# Changing a minibinder against periplasmic divalent cation tolerance protein

The target is periplasmic divalent cation tolerance protein.

Target sequence: MSEILLVLTTLPDADSAAALGARLVEERLAACVNILAPCASVYRWQGRVETATEVPLLIKTSAARYAALETAILAEHPYELPEIVAVPVQRGLPGYLDWVSTETAPG

Starting binder: SREERFLREYREMARLLALMMEEPDEEYYKSFFRIARELLSEIPFDSPLDKPALELARAIKRRWMEAKEEANR

In silico complex, binder last:
């Protein structure tokens, strides 16, 4: 079972991405959040293909914190159904993975 | 016990959702997510216990977003 997760979410602008990222690290729900360059999102909505500009966040956290992380994103995210997906980290630099575990350990 | 605490907090989350369904209120929303975050931080990843709490969280978020859209009309 993987102890470290890489979690992706997107936000509508850089300011909201920065605010969420800072909060997640401050609350020890994430060890690190990368705020990426804006991207074009293409999706189907109500029978139409639509586009939007969004800012992706790459979040490094431990599996033990995932449910709390998801609820924190859900509470603050401006969308009713935010994109939140996680993949387990199968391999990584051991010291880095240990650091992620340490920085997301609850109090 | 841990199970007793989970049930107590889960019931409180359900009560807050029921209140929100009748009359949306930001304090219900904030209290709900504070409890949910605390409860879920103690459950192992992929535990079957986290699913009911996450389902309530999604429901209260949906209700809150609906209320905000109604207020903007």
């Amino acid at each position: 079972m993987s102890e470290i997760l890489l979690v992706l979410t997107t936000l509508p602008d850089a300011d909201s991405a920065a605010a969420l990222g800072a909060r997640l690290v401050e609350e020890r729900l994430a060890a690190c959040v990368n705020i990426l360059a804006p991207c074009a999102s293409v999706y189907r909505w109500q029978g139409r293909v639509e586009t939007a500009t969004e800012v992706p966040l790459l979040i490094k956290t431990s599996a033990a914190r995932y449910a709390a992380l998801e609820t924190a994103i859900l509470a603050e995210h401006p969308y009713e159904l935010p994109e939140i997906v996680a993949v387990p980290v199968q391999r990584g630099l051991p010291g880095y993975l240990d650091w992620v575990s340490t920085e997301t350990a609850p109090g | 016990s841990r199970e007793e605490r989970f049930l107590r907090e889960y019931r409180e989350m359900a009560r807050l959702l029921a209140l929100m369904m009748e009359e949306p209120d930001e304090e219900y929303y904030k209290s709900f997510f504070r409890i949910a975050r605390e409860l879920l931080s103690e459950i192992p990843f992929d535990s079957p216990l986290d699913k009911p709490a996450l389902e309530l969280a999604r429901a209260i978020k949906r209700r809150w977003m609906e209320a905000k859209e109604e207020a903007n009309r």

All structures and binding effects described here come from computation, and none has been measured.

## Step 1: Y to T at position 29, F to K at position 45

Binder Y29, in helix 2, rests on target A75 and hydrogen bonds to its backbone, while the binder's loop residue F45 lies against target A63 and Y66. The variant comes out behind in the prediction and has no reliable bound structure. Losing aromatic packing may be the cause, but the two changes cannot be judged separately.

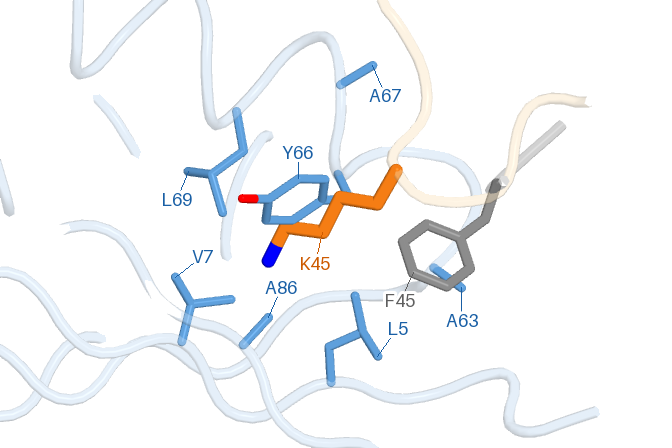
F to K at position 45, overlaid on the parent pose near target A63 and Y66, with the old side chain gray, the new one orange and target residues blue. Here and below, any dashes link polar atoms that lie close in one sampled model; the text counts only contacts that most of the models share.

## Step 2: Y to F at position 29

This change to the starting sequence keeps the ring that meets target A75 but removes the hydroxyl. The result is expected to be a weaker binder, and its placement is uncertain. One possible reading is that a rigid ring sits poorly here without a hydrogen bond to hold it.

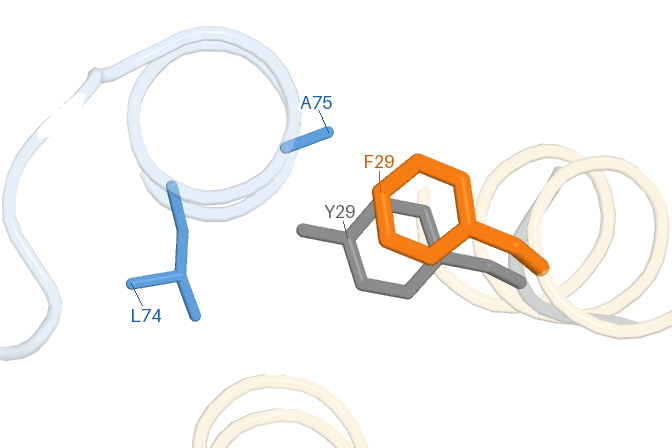
Y to F at position 29, overlaid on the parent pose beside target L74 and A75.

## Step 3: Y to L at position 29

Leucine replaces both the ring and the hydroxyl that engage target A75. The prediction is about level, and the start remains the parent sequence. Binder L29 makes no consistent contact with the target, so the hydrogen bond appears dispensable in this design. The contacts do not explain why leucine fares better than phenylalanine.

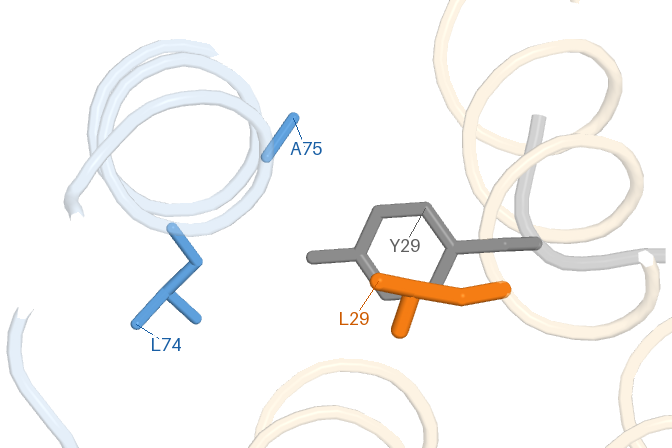
Y to L at position 29, beside target L74 and A75.

## Step 4: L to K at position 40, K to H at position 61

Binder L40, in helix 2, covers target A67 and T71. Binder K61, in helix 3, leans on target L74 and hydrogen bonds to the backbone of target L74, H77 and Y79. The pair is inferior by the score, with no dependable pose. Lysine may bring charge into a largely nonpolar contact, and histidine may be too short to reach the backbone site.

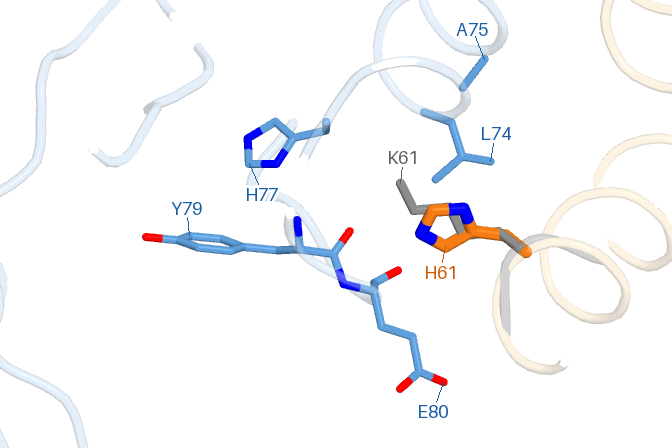
K to H at position 61, overlaid on the parent pose near target L74, H77 and Y79.

## Step 5: R to W at position 58

Binder R58, in helix 3, forms a salt bridge with target E70. Tryptophan comes out behind in the prediction, so the parent sequence stands. No clear binding arrangement emerges, plausibly because a bulky neutral ring cannot replace the charge pair.

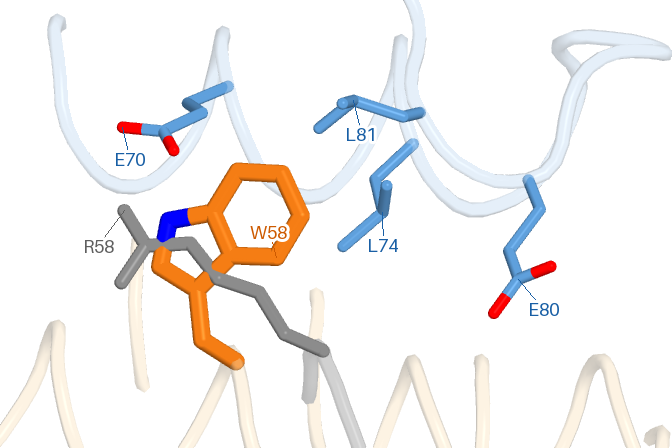
R to W at position 58, overlaid on the parent pose near target E70 and L74.

## Step 6: I to L at position 43, F to P at position 45

Both positions lie in the binder loop between helices 2 and 3, where I43 grazes target A64 and F45 meets target A63 and Y66. This variant is expected to be a much stronger binder and becomes the parent sequence.

Binder P45 now sits against target A64, and binder L43 and L40 both gain backbone hydrogen bonds to target R65. Binder R62 loses contact with target E80. Proline restricts the backbone, so the loop may be held in a shape that suits target R65, though neither change can take the credit alone.

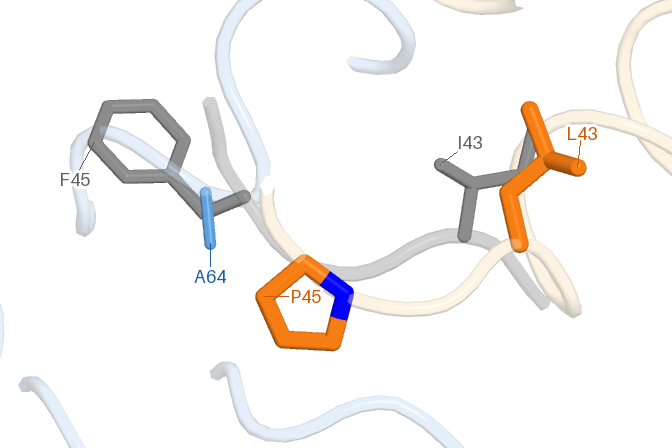
I to L at position 43 and F to P at position 45 near target A64, with the old binder overlaid on the new pose.

## Step 7: L to Y at position 40

Binder L40 now touches target A67, A68 and T71, alongside its backbone bond to target R65. Tyrosine is superior by the score and is carried forward.

It keeps those contacts and adds a hydrogen bond to target T71. Binder R37 also settles against target E27, although it nears the like charge of target R23. A broad ring probably covers the small alanine side chains well, while the hydroxyl suits the polar threonine.

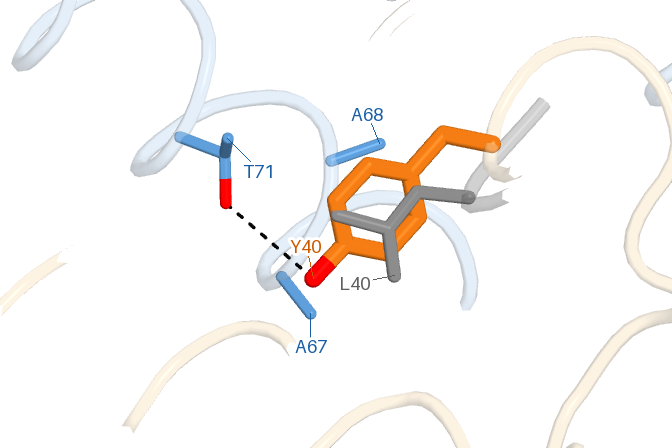
L to Y at position 40, with target A67, A68 and T71.

## Step 8: Y to W at position 29

In the new parent sequence, Y29 hydrogen bonds to the backbone of target L74 and A75. Tryptophan comes out far behind in the prediction and leaves the pose unresolved. Its larger ring may not fit at the end of this target helix, and it cannot offer the same bonding geometry.

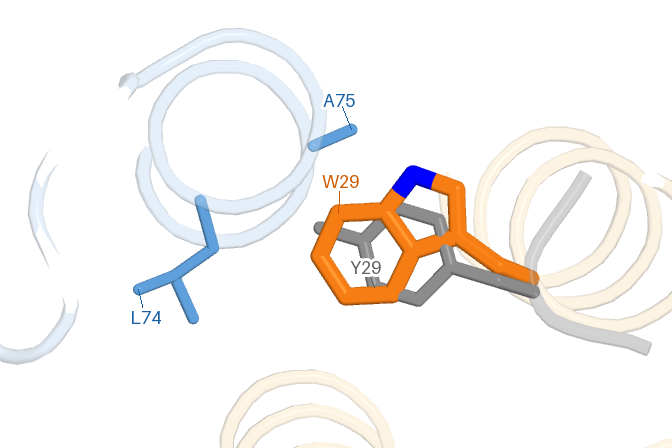
Y to W at position 29, with target L74 and A75.

## Step 9: L to R at position 54

Binder L54, in helix 3, lies against target A67 and E70. With arginine, the design is expected to be a much weaker binder and cannot be placed reliably. Despite the nearby glutamate, this spot seems to need compact nonpolar packing more than another positive charge.

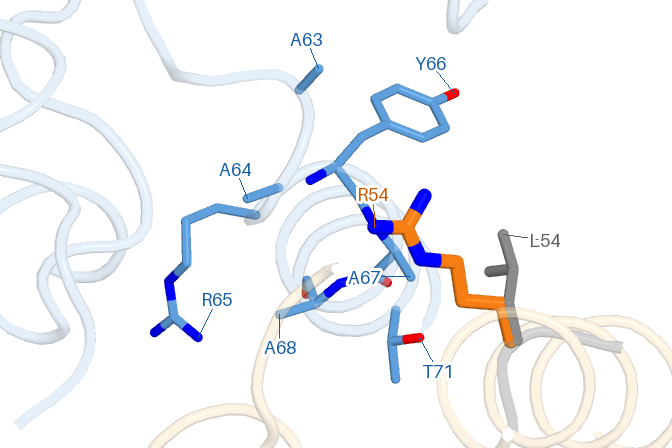
L to R at position 54, overlaid on the parent pose near target R65, Y66 and A67.

## Step 10: Y to M at position 40

Binder Y40 covers target A67, A68 and T71 and hydrogen bonds to target R65 and T71. Methionine is far inferior by the score.

It covers the same patch but makes neither bond. Binder R37, D50 and A57 lose their packing against target E27, A67 and T71, respectively, while binder F33 and P45 gain some against target L74 and A64. A flexible chain may seat the helices less well than the ring does.

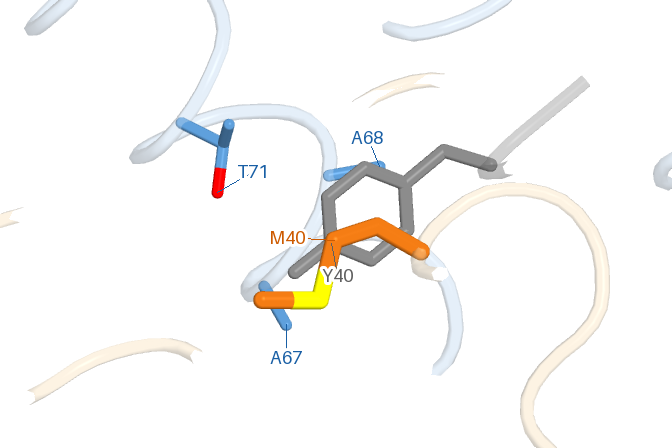
Y to M at position 40, with target A67, A68 and T71.

## Step 11: F to Y at position 33

Binder F33, in helix 2, presses against target T71 and A75. With a hydroxyl added, the design comes out far behind in the prediction.

The new ring also reaches target L74, but binder Y29 loses its hydrogen bond to target A75, and binder Y40 loses its bond to target T71. Accommodating the hydroxyl may shift these neighbors, costing more than the extra contact returns.

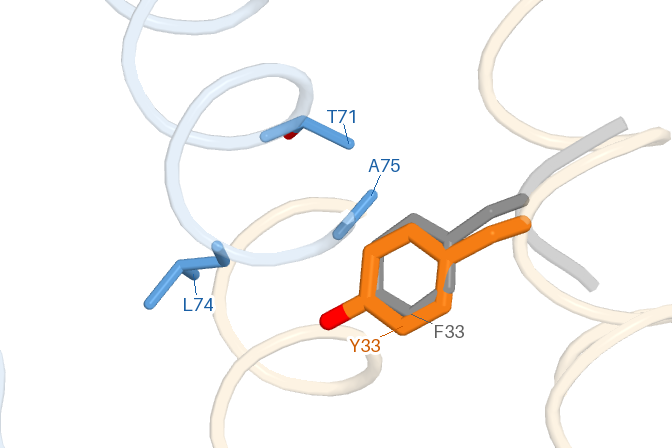
F to Y at position 33, with target T71, L74 and A75.

## Step 12: F to L at position 33, R to E at position 37

In binder helix 2, F33 contacts target T71 and A75, and R37 forms a salt bridge with target E27 close to target R23. The variant is expected to be a much weaker binder, and its contacts are uncertain. Reduced packing, repulsion from target E27 or both could be responsible.

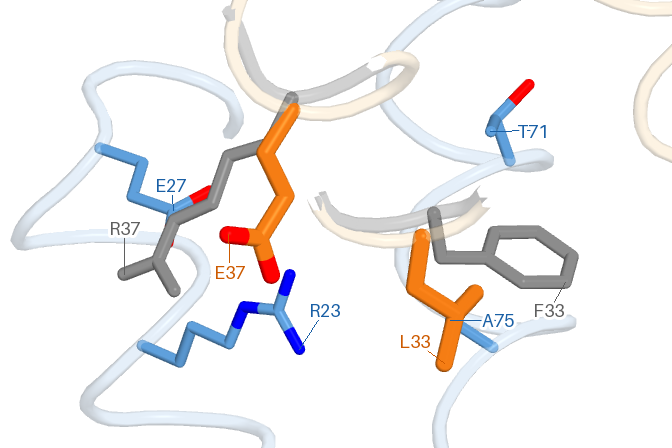
F to L at position 33 and R to E at position 37, overlaid on the parent pose near target R23, E27, T71 and A75.

## Step 13: P to M at position 45, D to I at position 50

In this parent sequence, P45 only brushes target A64, and D50, in helix 3, touches target A67. The double change is far inferior by the score and gives no trustworthy pose. Removing proline may loosen the loop, and isoleucine may suit the helix's early turns less well than aspartate, but the effects are not separated.

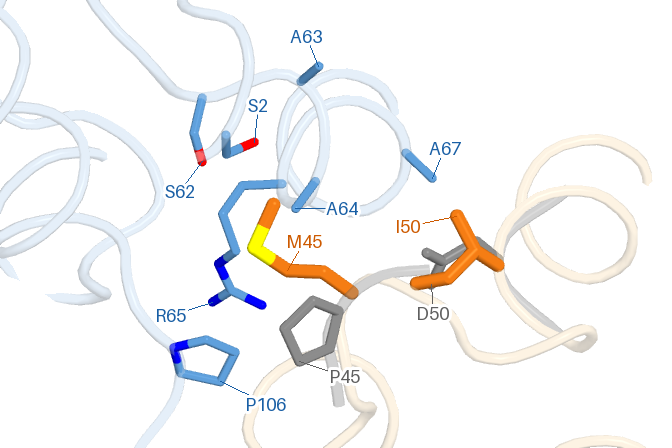
P to M at position 45 and D to I at position 50, overlaid on the parent pose near target A64, R65 and A67.

## Step 14: Y to I at position 40, D to V at position 50

Both binder residues meet target A67, with Y40 also engaging target R65, A68 and T71. The pair comes out far behind in the prediction.

Binder I40 keeps the packing without the hydrogen bonds, and binder V50 hardly reaches target A67. Binder R37 and A57 lose packing too. The resemblance to step 10 suggests that losing tyrosine matters, although valine may contribute.

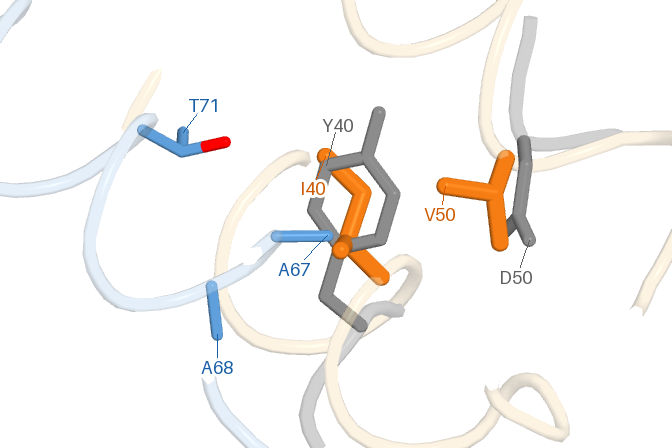
Y to I at position 40 and D to V at position 50 near target A67, A68 and T71, with the old binder overlaid on the new pose.

## Step 15: R to D at position 37

This reverses the charge of binder R37, which pairs with target E27 and sits near target R23. Aspartate is far inferior by the score, with no settled pose. As step 12 also suggests, reaching target E27 with a positive group probably matters more than avoiding the target's arginine.

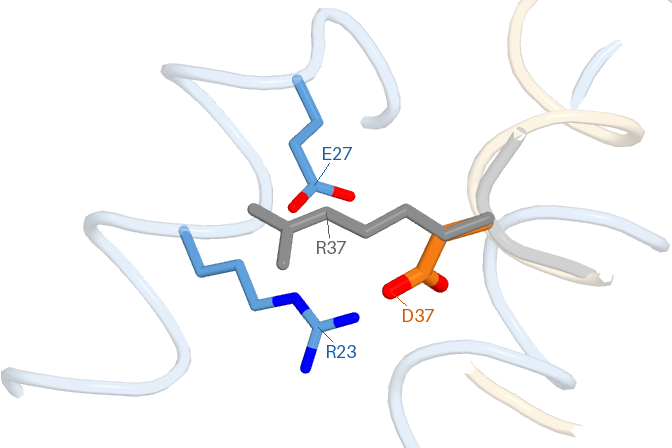
R to D at position 37, overlaid on the parent pose near target R23 and E27.

## Step 16: F to I at position 33, Y to F at position 40

These binder rings share target T71, with F33 extending to target A75 and Y40 to target R65, A67 and A68. The variant is expected to be a much weaker binder and has no convincing pose. It loses a ring at one site and a hydroxyl at the other, so the hydroxyl's own value remains unknown.

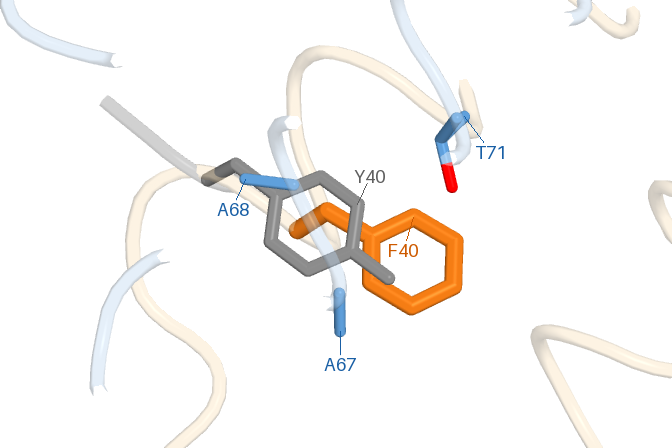
Y to F at position 40, with target A67, A68 and T71.

## Step 17: Y to L at position 40, A to L at position 57

Binder Y40 spans target A67, A68 and T71, and binder A57 meets that threonine from helix 3. The two leucines come out far behind in the prediction.

Binder L57 still touches target T71, but binder L40 retains only target A67 and A68. Binder R37 shifts its packing from target E27 to A68 and T71, and binder Y29 loses its bond to target A75. Undoing step 7 likely explains part of the drop, and crowding at position 57 may add to it.

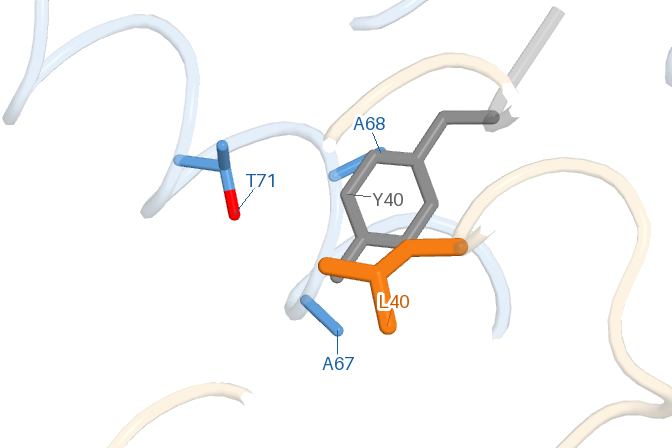
Y to L at position 40, with target A67, A68 and T71.

## Step 18: K to R at position 61

The parent sequence is still that of step 7, where K61 rests on target L74 and hydrogen bonds to the backbone of target L74, H77 and Y79. Arginine is superior by the score and is kept.

It preserves these contacts and adds packing against target H77 and P82. Its flat guanidinium group probably fills this loop site better while still donating hydrogen bonds. Binder Y40 loses its bond to target T71, and binder D50 its contact with target A67, so neither interaction appears essential.

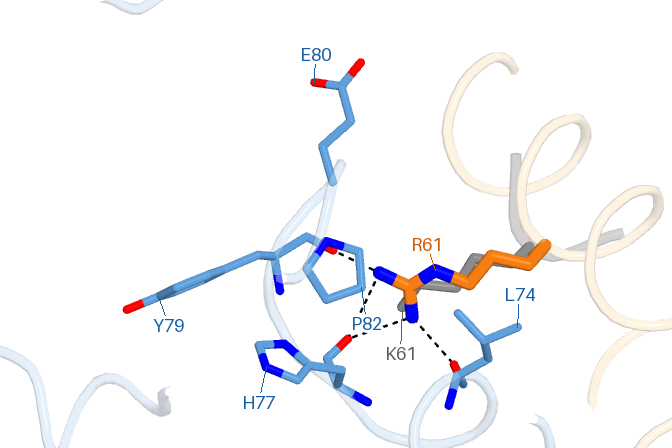
K to R at position 61, with target L74, H77, Y79 and P82.

## The final design and what the predictions favor

The best design overall is the one from step 18: SREERFLREYREMARLLALMMEEPDEEYYKSFFRIARELYSELPPDSPLDKPALELARAIRRRWMEAKEEANR

It carries L to Y at position 40, I to L at position 43, F to P at position 45 and K to R at position 61. It is expected to be a much stronger binder than the start, and its interface is modelled with confidence.

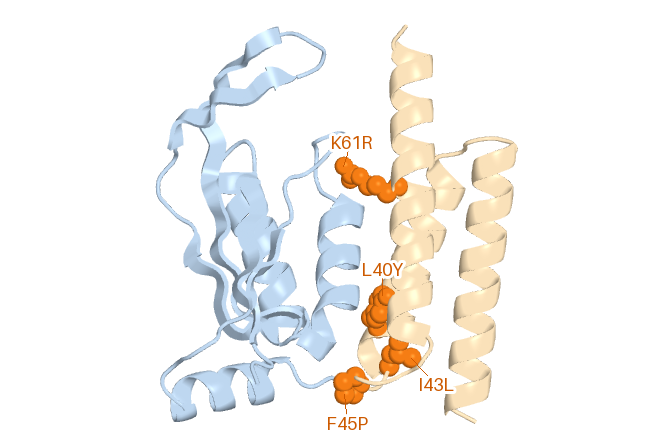
The whole final complex, with the target pale blue, the binder pale orange and side chains that differ from the start as orange spheres.

The predictions favor a binder that closely covers the target helix bearing A67, A68, T71 and A75. On the binder, that means phenylalanine at 33, tyrosine at 40, nonpolar leucine at 54 and probably a small residue at 57, supported by the loop combination of L43 and P45.

Around this patch, they favor binder arginines at 37 and 58 to pair with target E27 and E70, and another at 61 to bond to the backbone of target L74, H77 and Y79. Binder Y29 also bonds to the target backbone, although leucine does about as well in the starting design.

The predictions argue against acidic residues at binder position 37, arginine at 54, tryptophan at 29 or 58, phenylalanine at 29, tyrosine at 33 and trading the ring at 40 for a nonaromatic side chain.